The target was bacterial leucyl/phenylalanyl-tRNA--protein transferase.

Target sequence: MRPIQRIRDEDGIPVSPARVLRSYMERCFPMSDHREGKIFWVRPTERAIITWDCYRIPRSLRRSLKKTTLRFTTDVAFGAVIEACAARHETWISHDIEQLFRQLHNIGLAHSVEAWDEAGRLVGGIYGLVVGGIFAGESMFHLETGAGKMCIVALIEHLQSLGFSALDCQQQTPHMEMFGAQLIRDDVYSMMVASSTPPGGWDESRFPAHPG

Starting binder sequence: PLENEEVRKFLKEKGIKVEDLEKLKPDILRYFSKGKEYEAFLYLIEEGRLVFIAIDKDENLVEIALLRK

Co-folded model of the target and the binder:
């Protein structure tokens, strides 16, 4: 068992899971410049958000979902998902950030979606944080083509069933735009978070084992 | 921030062409460090690679990193 260490940001100020959550509610999120790097804080001026009225699944992805042999779960392997996301050179997910998100997961505020192949290997995933009634998607990975995108579909279906208002993608990318992500200003995002209704919990029994 | 000599040196050392970033519209962020707030730019280049650049009010480089490969 690792000794408990006090995590500090690059300015020497303590970082707790509670501070991370407060920061997200204030539209700030942590980053590091490498695995051993210290935490620094940013606030985007715009964010890519998927609301359910804008959400769409590309036709080719719908076909892939019908043919896939991948199996999808939630919260089965949060640690493995965040480790896989952080296993890149030049990652913004430091050990400190990973430790904080593992703690947020243990208290029921950070969650993962997993994709498994027929051999039972983890081949895709996404994790994120509950921020009021919005889910902030933090990072994703894939080892098989399309596995990450399929995890996004499973995640969004689950969020809808639980009563979330939107998925916060943070950055506008072509992939997120294909799902219907829209850029919104920080002040609009602030109002969305403030007016959102937190769901009652992460009921895994409602998770769509066969998304799409 | 791409005119900054230190930024150009970093990009060259990482094998990244400045021209590839010049055609992109970066995400603009507030970066909070040492009790100060800086303007930061996040460029999304091919294959999910990100270039993070933070500058002060005089356009001096404060922080630069290449992320998510």
């Amino acid at each position: 068992m690792r000794p408990i260490q006090r995590i500090r940001d690059e300015d020497g100020i303590p970082v707790s899971p509670a501070r991370v959550l407060r920061s997200y509610m204030e539209r700030c999120f942590p980053m590091s410049d490498h695995r051993e790097g210290k935490i620094f804080w940013v606030r985007p001026t715009e964010r890519a958000i998927i609301t359910w009225d804008c959400y769409r699944i590309p036709r080719s992805l719908r076909r892939s979902l019908k043919k896939t042999t991948l199996r999808f779960t939630t919260d089965v392997a949060f640690g493995a998902v965040i480790e896989a996301c952080a296993a890149r050179h030049e990652t913004w997910i430091s050990h400190d950030i990973e430790q904080l998100f593992r703690q947020l997961h243990n208290i029921g505020l950070a969650h993962s979606v997993e994709a498994w192949d027929e051999a039972g290997r983890l081949v895709g995933g996404i994790y994120g944080l509950v921020v009021g009634g919005i889910f902030a998607g933090e990072s994703m990975f894939h080892l098989e083509t399309g596995a990450g995108k399929m995890c996004i579909v499973a995640l969004i279906e689950h969020l809808q069933s639980l009563g979330f208002s939107a998925l916060d993608c943070q950055q506008q990318t072509p992939h997120m735009e294909m799902f219907g992500a829209q850029l919104i200003r920080d002040d609009v995002y602030s109002m969305m978070v403030a007016s959102s209704t937190p769901p009652g919990g992460w009921d895994e029994s409602r998770f769509p084992a066969h998304p799409g | 921030p791409l005119e900054n000599e230190e930024v150009r040196k970093f990009l060259k050392e990482k094998g990244i062409k400045v021209e590839d970033l010049e055609k992109l519209k970066p995400d603009i962020l507030r970066y909070f460090s040492k009790g100060k707030e800086y303007e930061a730019f996040l460029y999304l280049i091919e294959e999910g690679r990100l270039v993070f650049i933070a500058i002060d009010k005089d356009e001096n480089l404060v922080e630069i990193a290449l992320l998510r490969k």

All structures and binding effects described here were predicted by computation, and none should be taken as an experimental result.

## Trial 1: Leu29→Arg

The replacement Leu29→Arg, in the binder's first strand, was strongly disfavored by the calculation. Leucine had nestled against the target's Val42, Arg43 and Pro44, whereas with arginine the binder could not be placed reliably. A long, charged side chain probably suited this largely nonpolar patch poorly. The starting design remained the reference, the best design so far.

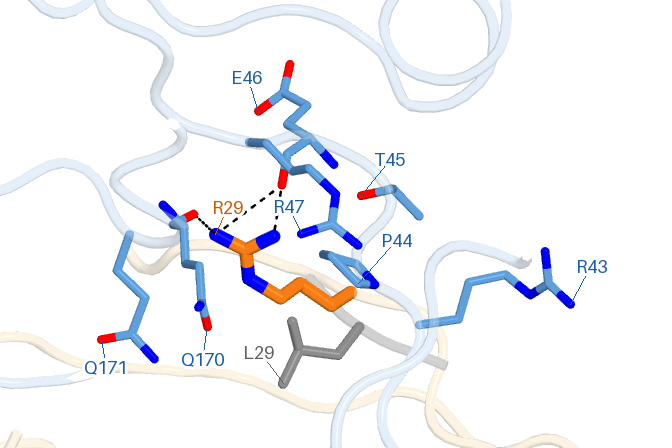
Leu29→Arg near target Arg43, Pro44 and Gln170, with the old side chain in gray, the new one in orange and target residues in blue. The close-ups each come from a single predicted structure, whose polar contacts are dashed; some don't hold up in repeat predictions, and the text doesn't count them.

## Trial 2: Arg68→Tyr

The calculation was indifferent to Arg68→Tyr in the binder's fourth strand. Arginine had made a backbone hydrogen bond with target Glu90; tyrosine leaned against that residue and bonded through its backbone to target Trp92 instead. Other contacts came and went across the interface, so gains and losses may have balanced. The replacement was not kept.

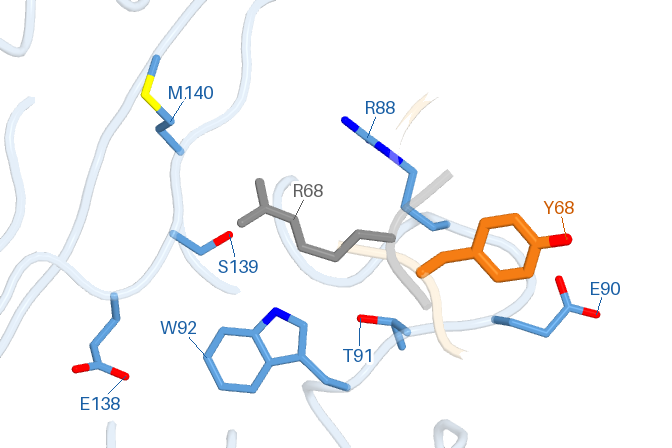
Arg68→Tyr with target Arg88, Glu90, Thr91 and Trp92.

## Trial 3: Ile28→Arg

In the first strand, Ile28→Arg was neither favored nor disfavored, and the reference stood. Arginine reproduced isoleucine's contact with target Thr45, including the hydrogen bonds made by the binder's backbone. Those bonds need no particular side chain, which may be why such a different residue was tolerated.

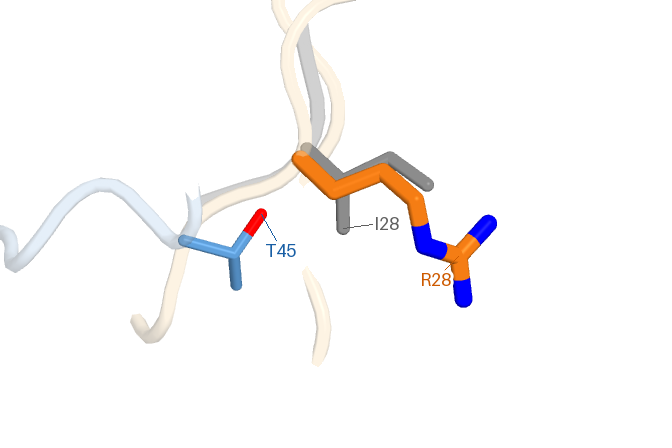
Ile28→Arg beside target Thr45.

## Trial 4: Leu29→Asn and Ser33→Pro

Made together in the first strand, Leu29→Asn and Ser33→Pro were disfavored and dropped. The leucine had rested on target Val42, Arg43 and Pro44, and the serine had hydrogen-bonded to target Glu10, but the variant gave no dependable arrangement to compare. Either replacement could have been responsible: asparagine puts a polar group at a greasy contact, and proline can distort a strand.

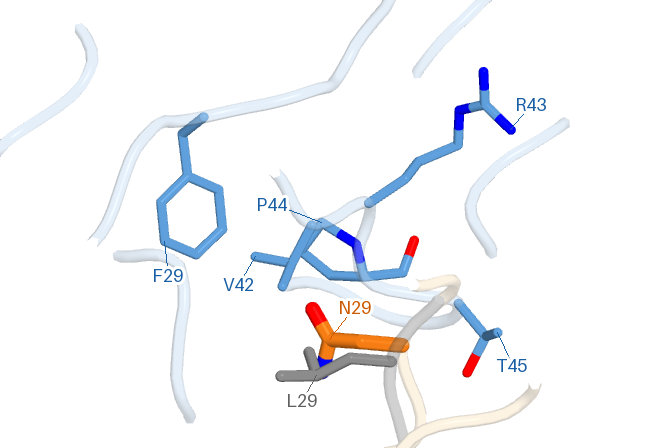
Leu29→Asn with target Phe29, Val42, Arg43 and Pro44.

## Trial 5: Leu44→Glu

Leu44→Glu, in the second strand, came out level with the reference and was not carried forward. Glutamate gave up leucine's contact with target Thr173 and found no lasting partner, while binder Asp27 gained a hydrogen bond to target Gln171. The leucine's contact therefore appeared dispensable.

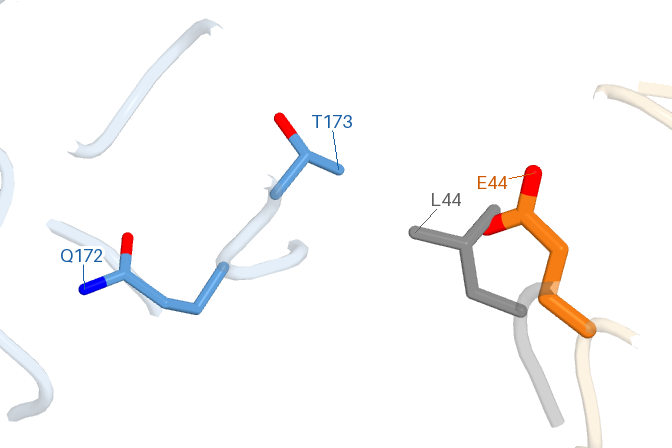
Leu44→Glu near target Gln172 and Thr173.

## Trial 6: Asp27→Gln

The calculation favored Asp27→Gln in the first strand, and this variant became the reference. Aspartate had only grazed target Gln171, whereas glutamine hydrogen-bonded to the backbone of target Glu46 and Gln170. Binder Lys69 also settled against target Trp92. A neutral amide plausibly suited this spot better than a negative charge, since it can donate hydrogen bonds as well as accept them and is easier to withdraw from water.

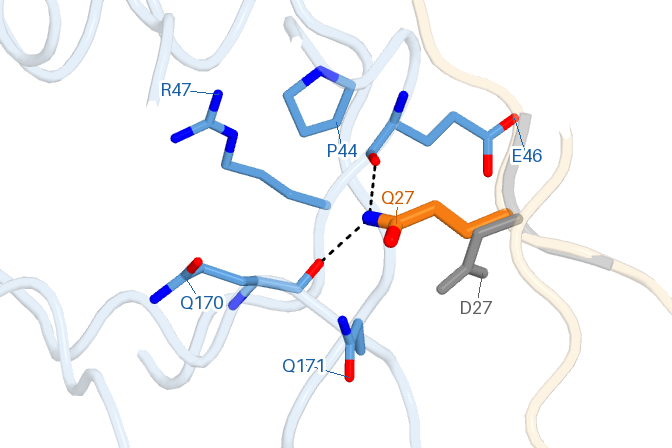
Asp27→Gln among target Glu46, Arg47, Gln170 and Gln171.

## Trial 7: Glu47→Thr

Glu47→Thr, in a binder loop, made no appreciable difference to the calculation. Neither side chain held on to the target, which suggests that the position lay outside the working interface. A backbone hydrogen bond appeared from binder Arg68 to target Trp92 without evident benefit, and glutamate stayed.

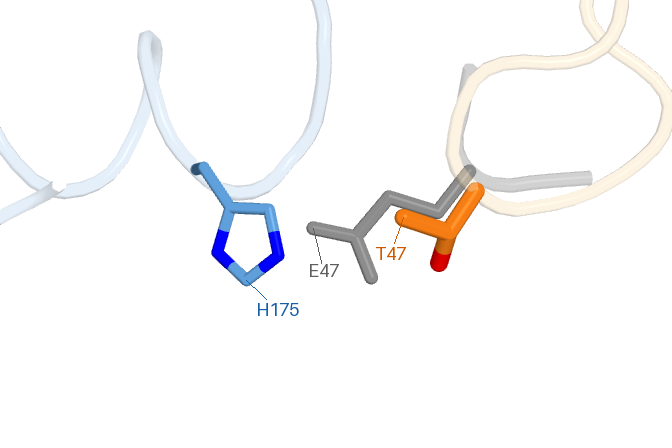
Glu47→Thr shown with target His175.

## Trial 8: Gln27→His

Back in the first strand, Gln27→His was disfavored by the calculation. Histidine lay against target Gln171 but lacked glutamine's hydrogen bonds to the backbone of target Glu46 and Gln170, and binder Lys69 parted from target Trp92. The rigid ring may have fitted this polar site less comfortably than an amide. The reference kept glutamine.

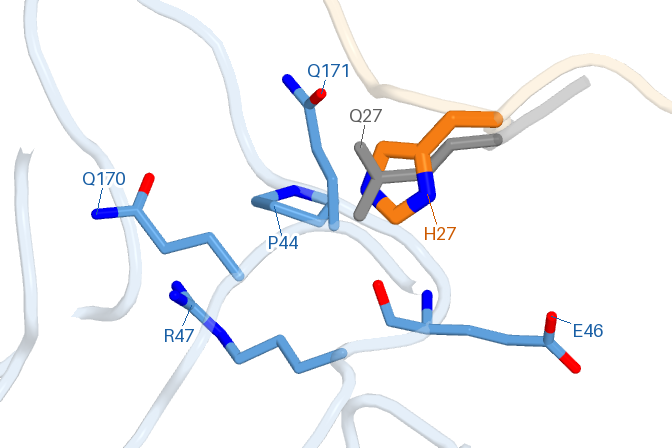
Gln27→His with target Glu46, Gln170 and Gln171.

## Trial 9: Leu42→Phe

The calculation showed no real preference on Leu42→Phe in the second strand, so leucine was retained. Where leucine had just brushed target Gln171, the larger ring pressed against both that residue and target Met31. Binder Arg68 also formed a salt bridge with target Glu90. The fuller interface brought no gain in predicted binding, and the contacts do not say why.

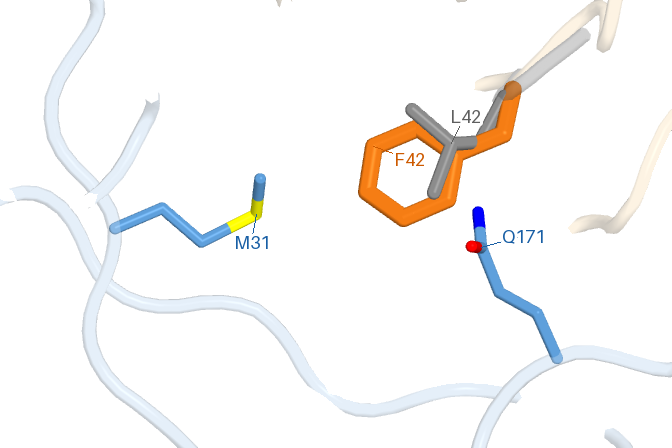
Leu42→Phe beside target Met31 and Gln171.

## Trial 10: Leu50→Thr

In the third strand, Leu50→Thr was neither favored nor disfavored. Leucine's glancing contact with target Gln171 disappeared with the smaller, more polar threonine, and binder Leu29 eased away from target Arg43. Neither contact seemed to contribute much. The reference was unchanged.

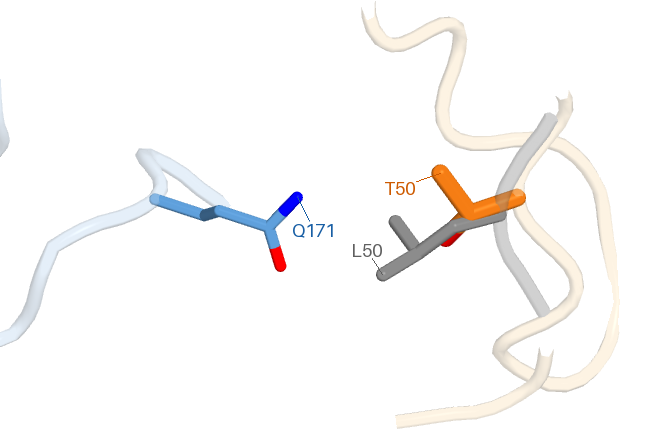
Leu50→Thr near target Gln171.

## Trial 11: Ser33→Arg

Ser33→Arg, at the end of the first strand, proved neutral in the calculation and was set aside. Serine's hydrogen bond to target Glu10 gave way to faint contact with target Glu10 and Asp11. A positive charge near acidic residues looks attractive, but no salt bridge formed, perhaps because the flexible arginine was equally well accommodated by water.

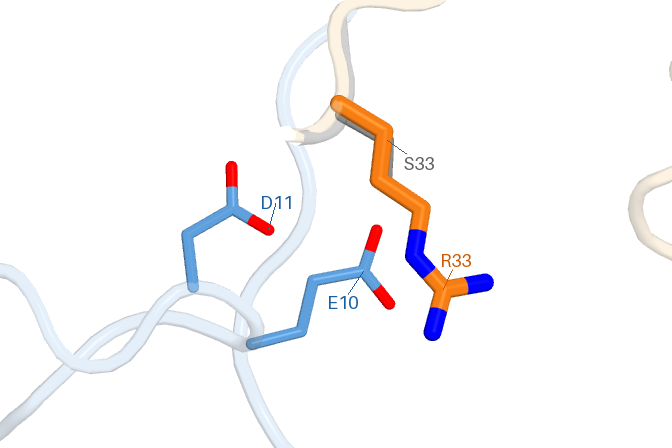
Ser33→Arg with target Glu10 and Asp11.

## Trial 12: Phe32→Lys

The calculation strongly disfavored Phe32→Lys in the first strand. Phenylalanine had sat against target Cys28, Trp41, Val42 and Arg43 while its backbone paired with that of Trp41. With lysine, no trustworthy placement of the binder emerged. A thin, charged chain was probably a poor substitute for a flat hydrophobic ring, particularly beside a target arginine. Phenylalanine stayed.

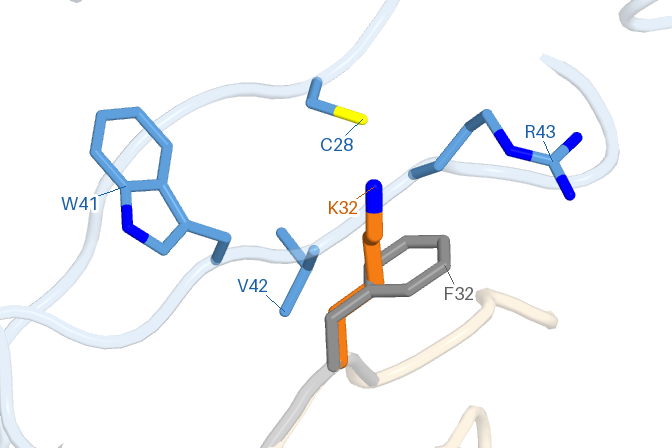
Phe32→Lys among target Cys28, Trp41, Val42 and Arg43.

## Trial 13: Arg30→Ile

Arg30→Ile, in the middle of the first strand, was favored by the calculation and joined Gln27 in the reference. Both residues made the same backbone hydrogen bond with target Arg43, so the contacts alone do not explain the result. Isoleucine's branched side chain prefers an extended backbone and may have steadied the strand. Removing a positive charge near target Arg43 could also have helped.

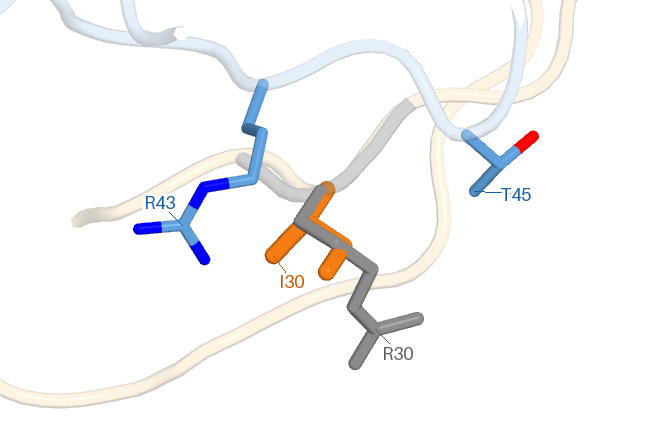
Arg30→Ile beside target Arg43 and Thr45.

## Trial 14: Phe32→Arg and Leu66→Lys

The pairing of Phe32→Arg in the first strand with Leu66→Lys in the fourth was disfavored, and neither was kept. Arginine preserved the backbone bond to target Trp41 and the contact with target Cys28, but lost the ring's fit against target Trp41, Val42 and Arg43. Lysine left target Glu90, where leucine had rested, and only skimmed target Asp33.

The whole binder shifted as well. Among other changes, its Gln27 exchanged a hydrogen bond to target Glu46 for one to target Gln171, and its Ile30 moved against target Arg43 and Thr45. Lost hydrophobic contact was a likely cost, though it cannot be apportioned between the replacements.

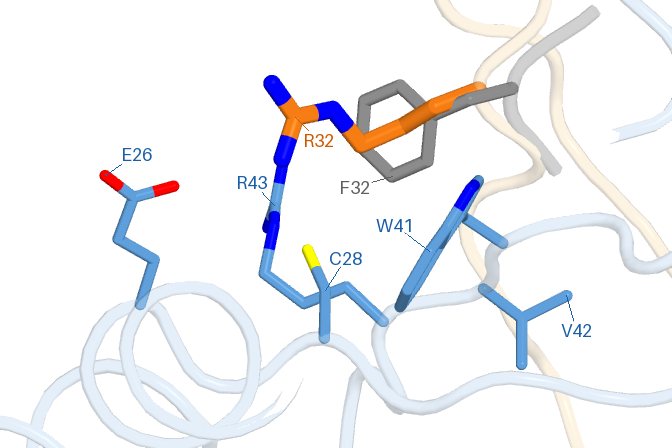
Phe32→Arg with target Cys28, Trp41, Val42 and Arg43.

## Trial 15: Phe32→Trp

At the same first-strand position, Phe32→Trp was heavily disfavored, leaving the reference as it was. Tryptophan still met target Cys28, Val42 and Arg43 and kept the backbone bond with target Trp41, but no longer lay snugly against that residue. Binder Ile28 loosened its contact with target Thr45, while binder Tyr31 reached target Val42 and binder Lys69 bonded to the backbone of target Glu138. These modest changes hardly account for so large a penalty. The site may have been too tight for the bigger ring.

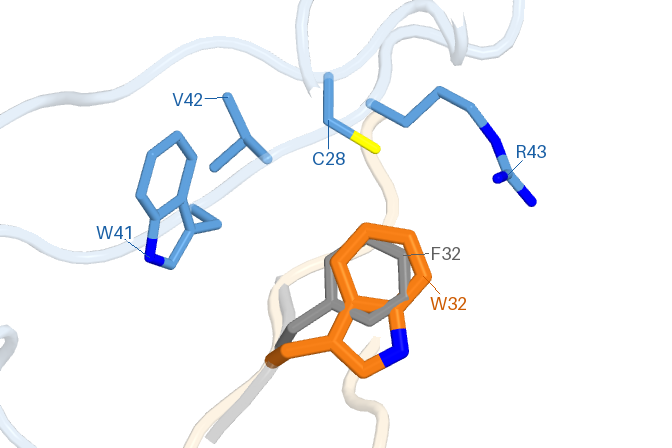
Phe32→Trp near target Cys28, Trp41, Val42 and Arg43.

## Trial 16: Gly48→Asn and Glu63→Lys

Gly48→Asn in a loop and Glu63→Lys in the fourth strand were together favored by the calculation, and both entered the reference. Glutamate had held a negative charge close to target Asp33. Lysine instead formed salt bridges with target Glu10 and Asp33 and lay along target Phe40. Asparagine made only marginal contact with target Arg88, where glycine had had no steady partner, and binder Arg68 gained a salt bridge to target Glu90. Turning repulsion into attraction is the likeliest explanation, although neither replacement was tried alone.

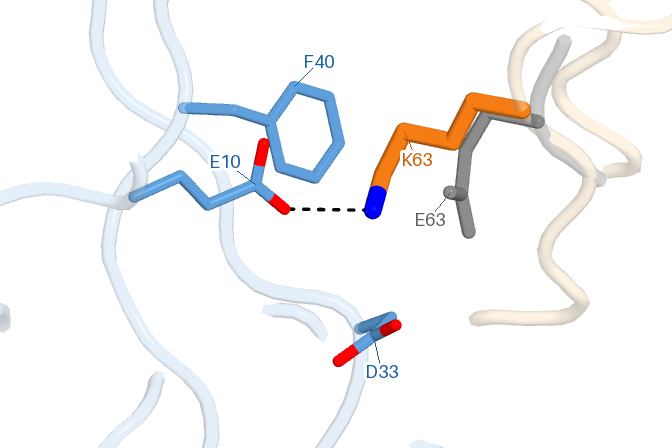
Glu63→Lys with target Glu10, Asp33 and Phe40.

## Trial 17: Gln27→Asn and Tyr31→Phe

The first-strand replacements Gln27→Asn and Tyr31→Phe were jointly neither favored nor disfavored, and were not adopted. The shorter asparagine lost the hydrogen bonds to the backbone of target Glu46 and Gln170, and merely brushed target Gln171 and Gln172. Phenylalanine stayed against target Phe40 but, lacking a hydroxyl, could not bond to target Glu10. Unless the replacements offset each other, these hydrogen bonds were not essential, and having a neutral amide at binder position 27 may have mattered more than its reach.

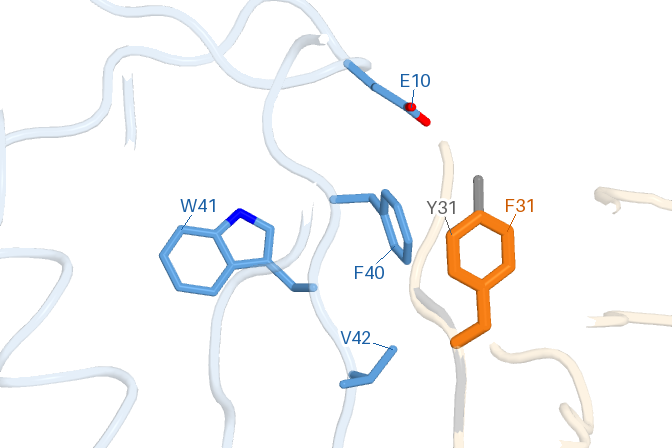
Tyr31→Phe beside target Glu10, Phe40 and Val42.

## Trial 18: Glu47→Tyr

The loop replacement Glu47→Tyr left the calculation essentially unmoved. Glutamate had been just within reach of target His175, and tyrosine formed no persistent contact despite its size. As with threonine earlier, the position seemed to have little influence, and glutamate was kept.

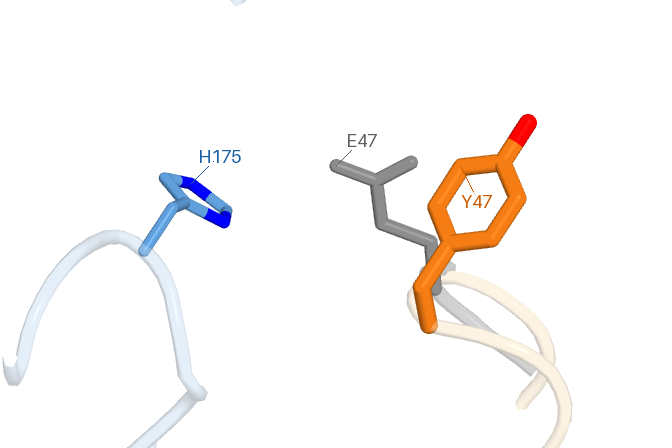
Glu47→Tyr shown with target His175.

## What the predictions favored

The best design overall was the reference from trial 16, carrying Asp27→Gln, Arg30→Ile, Gly48→Asn and Glu63→Lys. The calculation strongly favored it over the start, and its interface was modelled with confidence.

Final binder sequence: PLENEEVRKFLKEKGIKVEDLEKLKPQILIYFSKGKEYEAFLYLIEENRLVFIAIDKDENLVKIALLRK

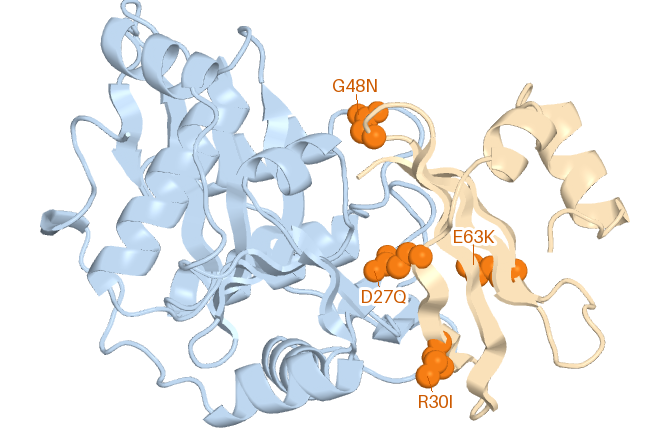
The final complex, with the target in pale blue, the binder in pale orange and side chains that differ from the start as orange spheres.

The predicted interface centered on the binder's first strand, where Ile28, Ile30 and Phe32 paired backbone to backbone with target Thr45, Arg43 and Trp41. Along that strand the predictions favored a hydrophobic leucine at 29 against target Val42 and Pro44, isoleucine over arginine at 30, and a neutral amide at 27. Binder position 32 was especially demanding, with phenylalanine preferred to every alternative tried.

The fourth strand supplied complementary charge, with binder Lys63 bridging target Glu10 and Asp33, and binder Arg68 meeting target Glu90, although tyrosine had served about as well at 68 in the starting design. Binder Phe52 covered target Phe40 and Val42, and binder Leu67 lay against target Asp33 and Trp92, but neither was varied. Binder positions 28, 33, 42, 44, 47 and 50 tolerated the single replacements tried without gaining from them.

For this target, the predictions argued against charged or polar side chains at binder position 29, a positive charge or an oversized ring at 32, aspartate or histidine at 27, and probably an acidic residue at 63. They favored an intact pairing strand with closely fitting hydrophobic side chains, supported by a positive charge facing the target's Glu10 and Asp33.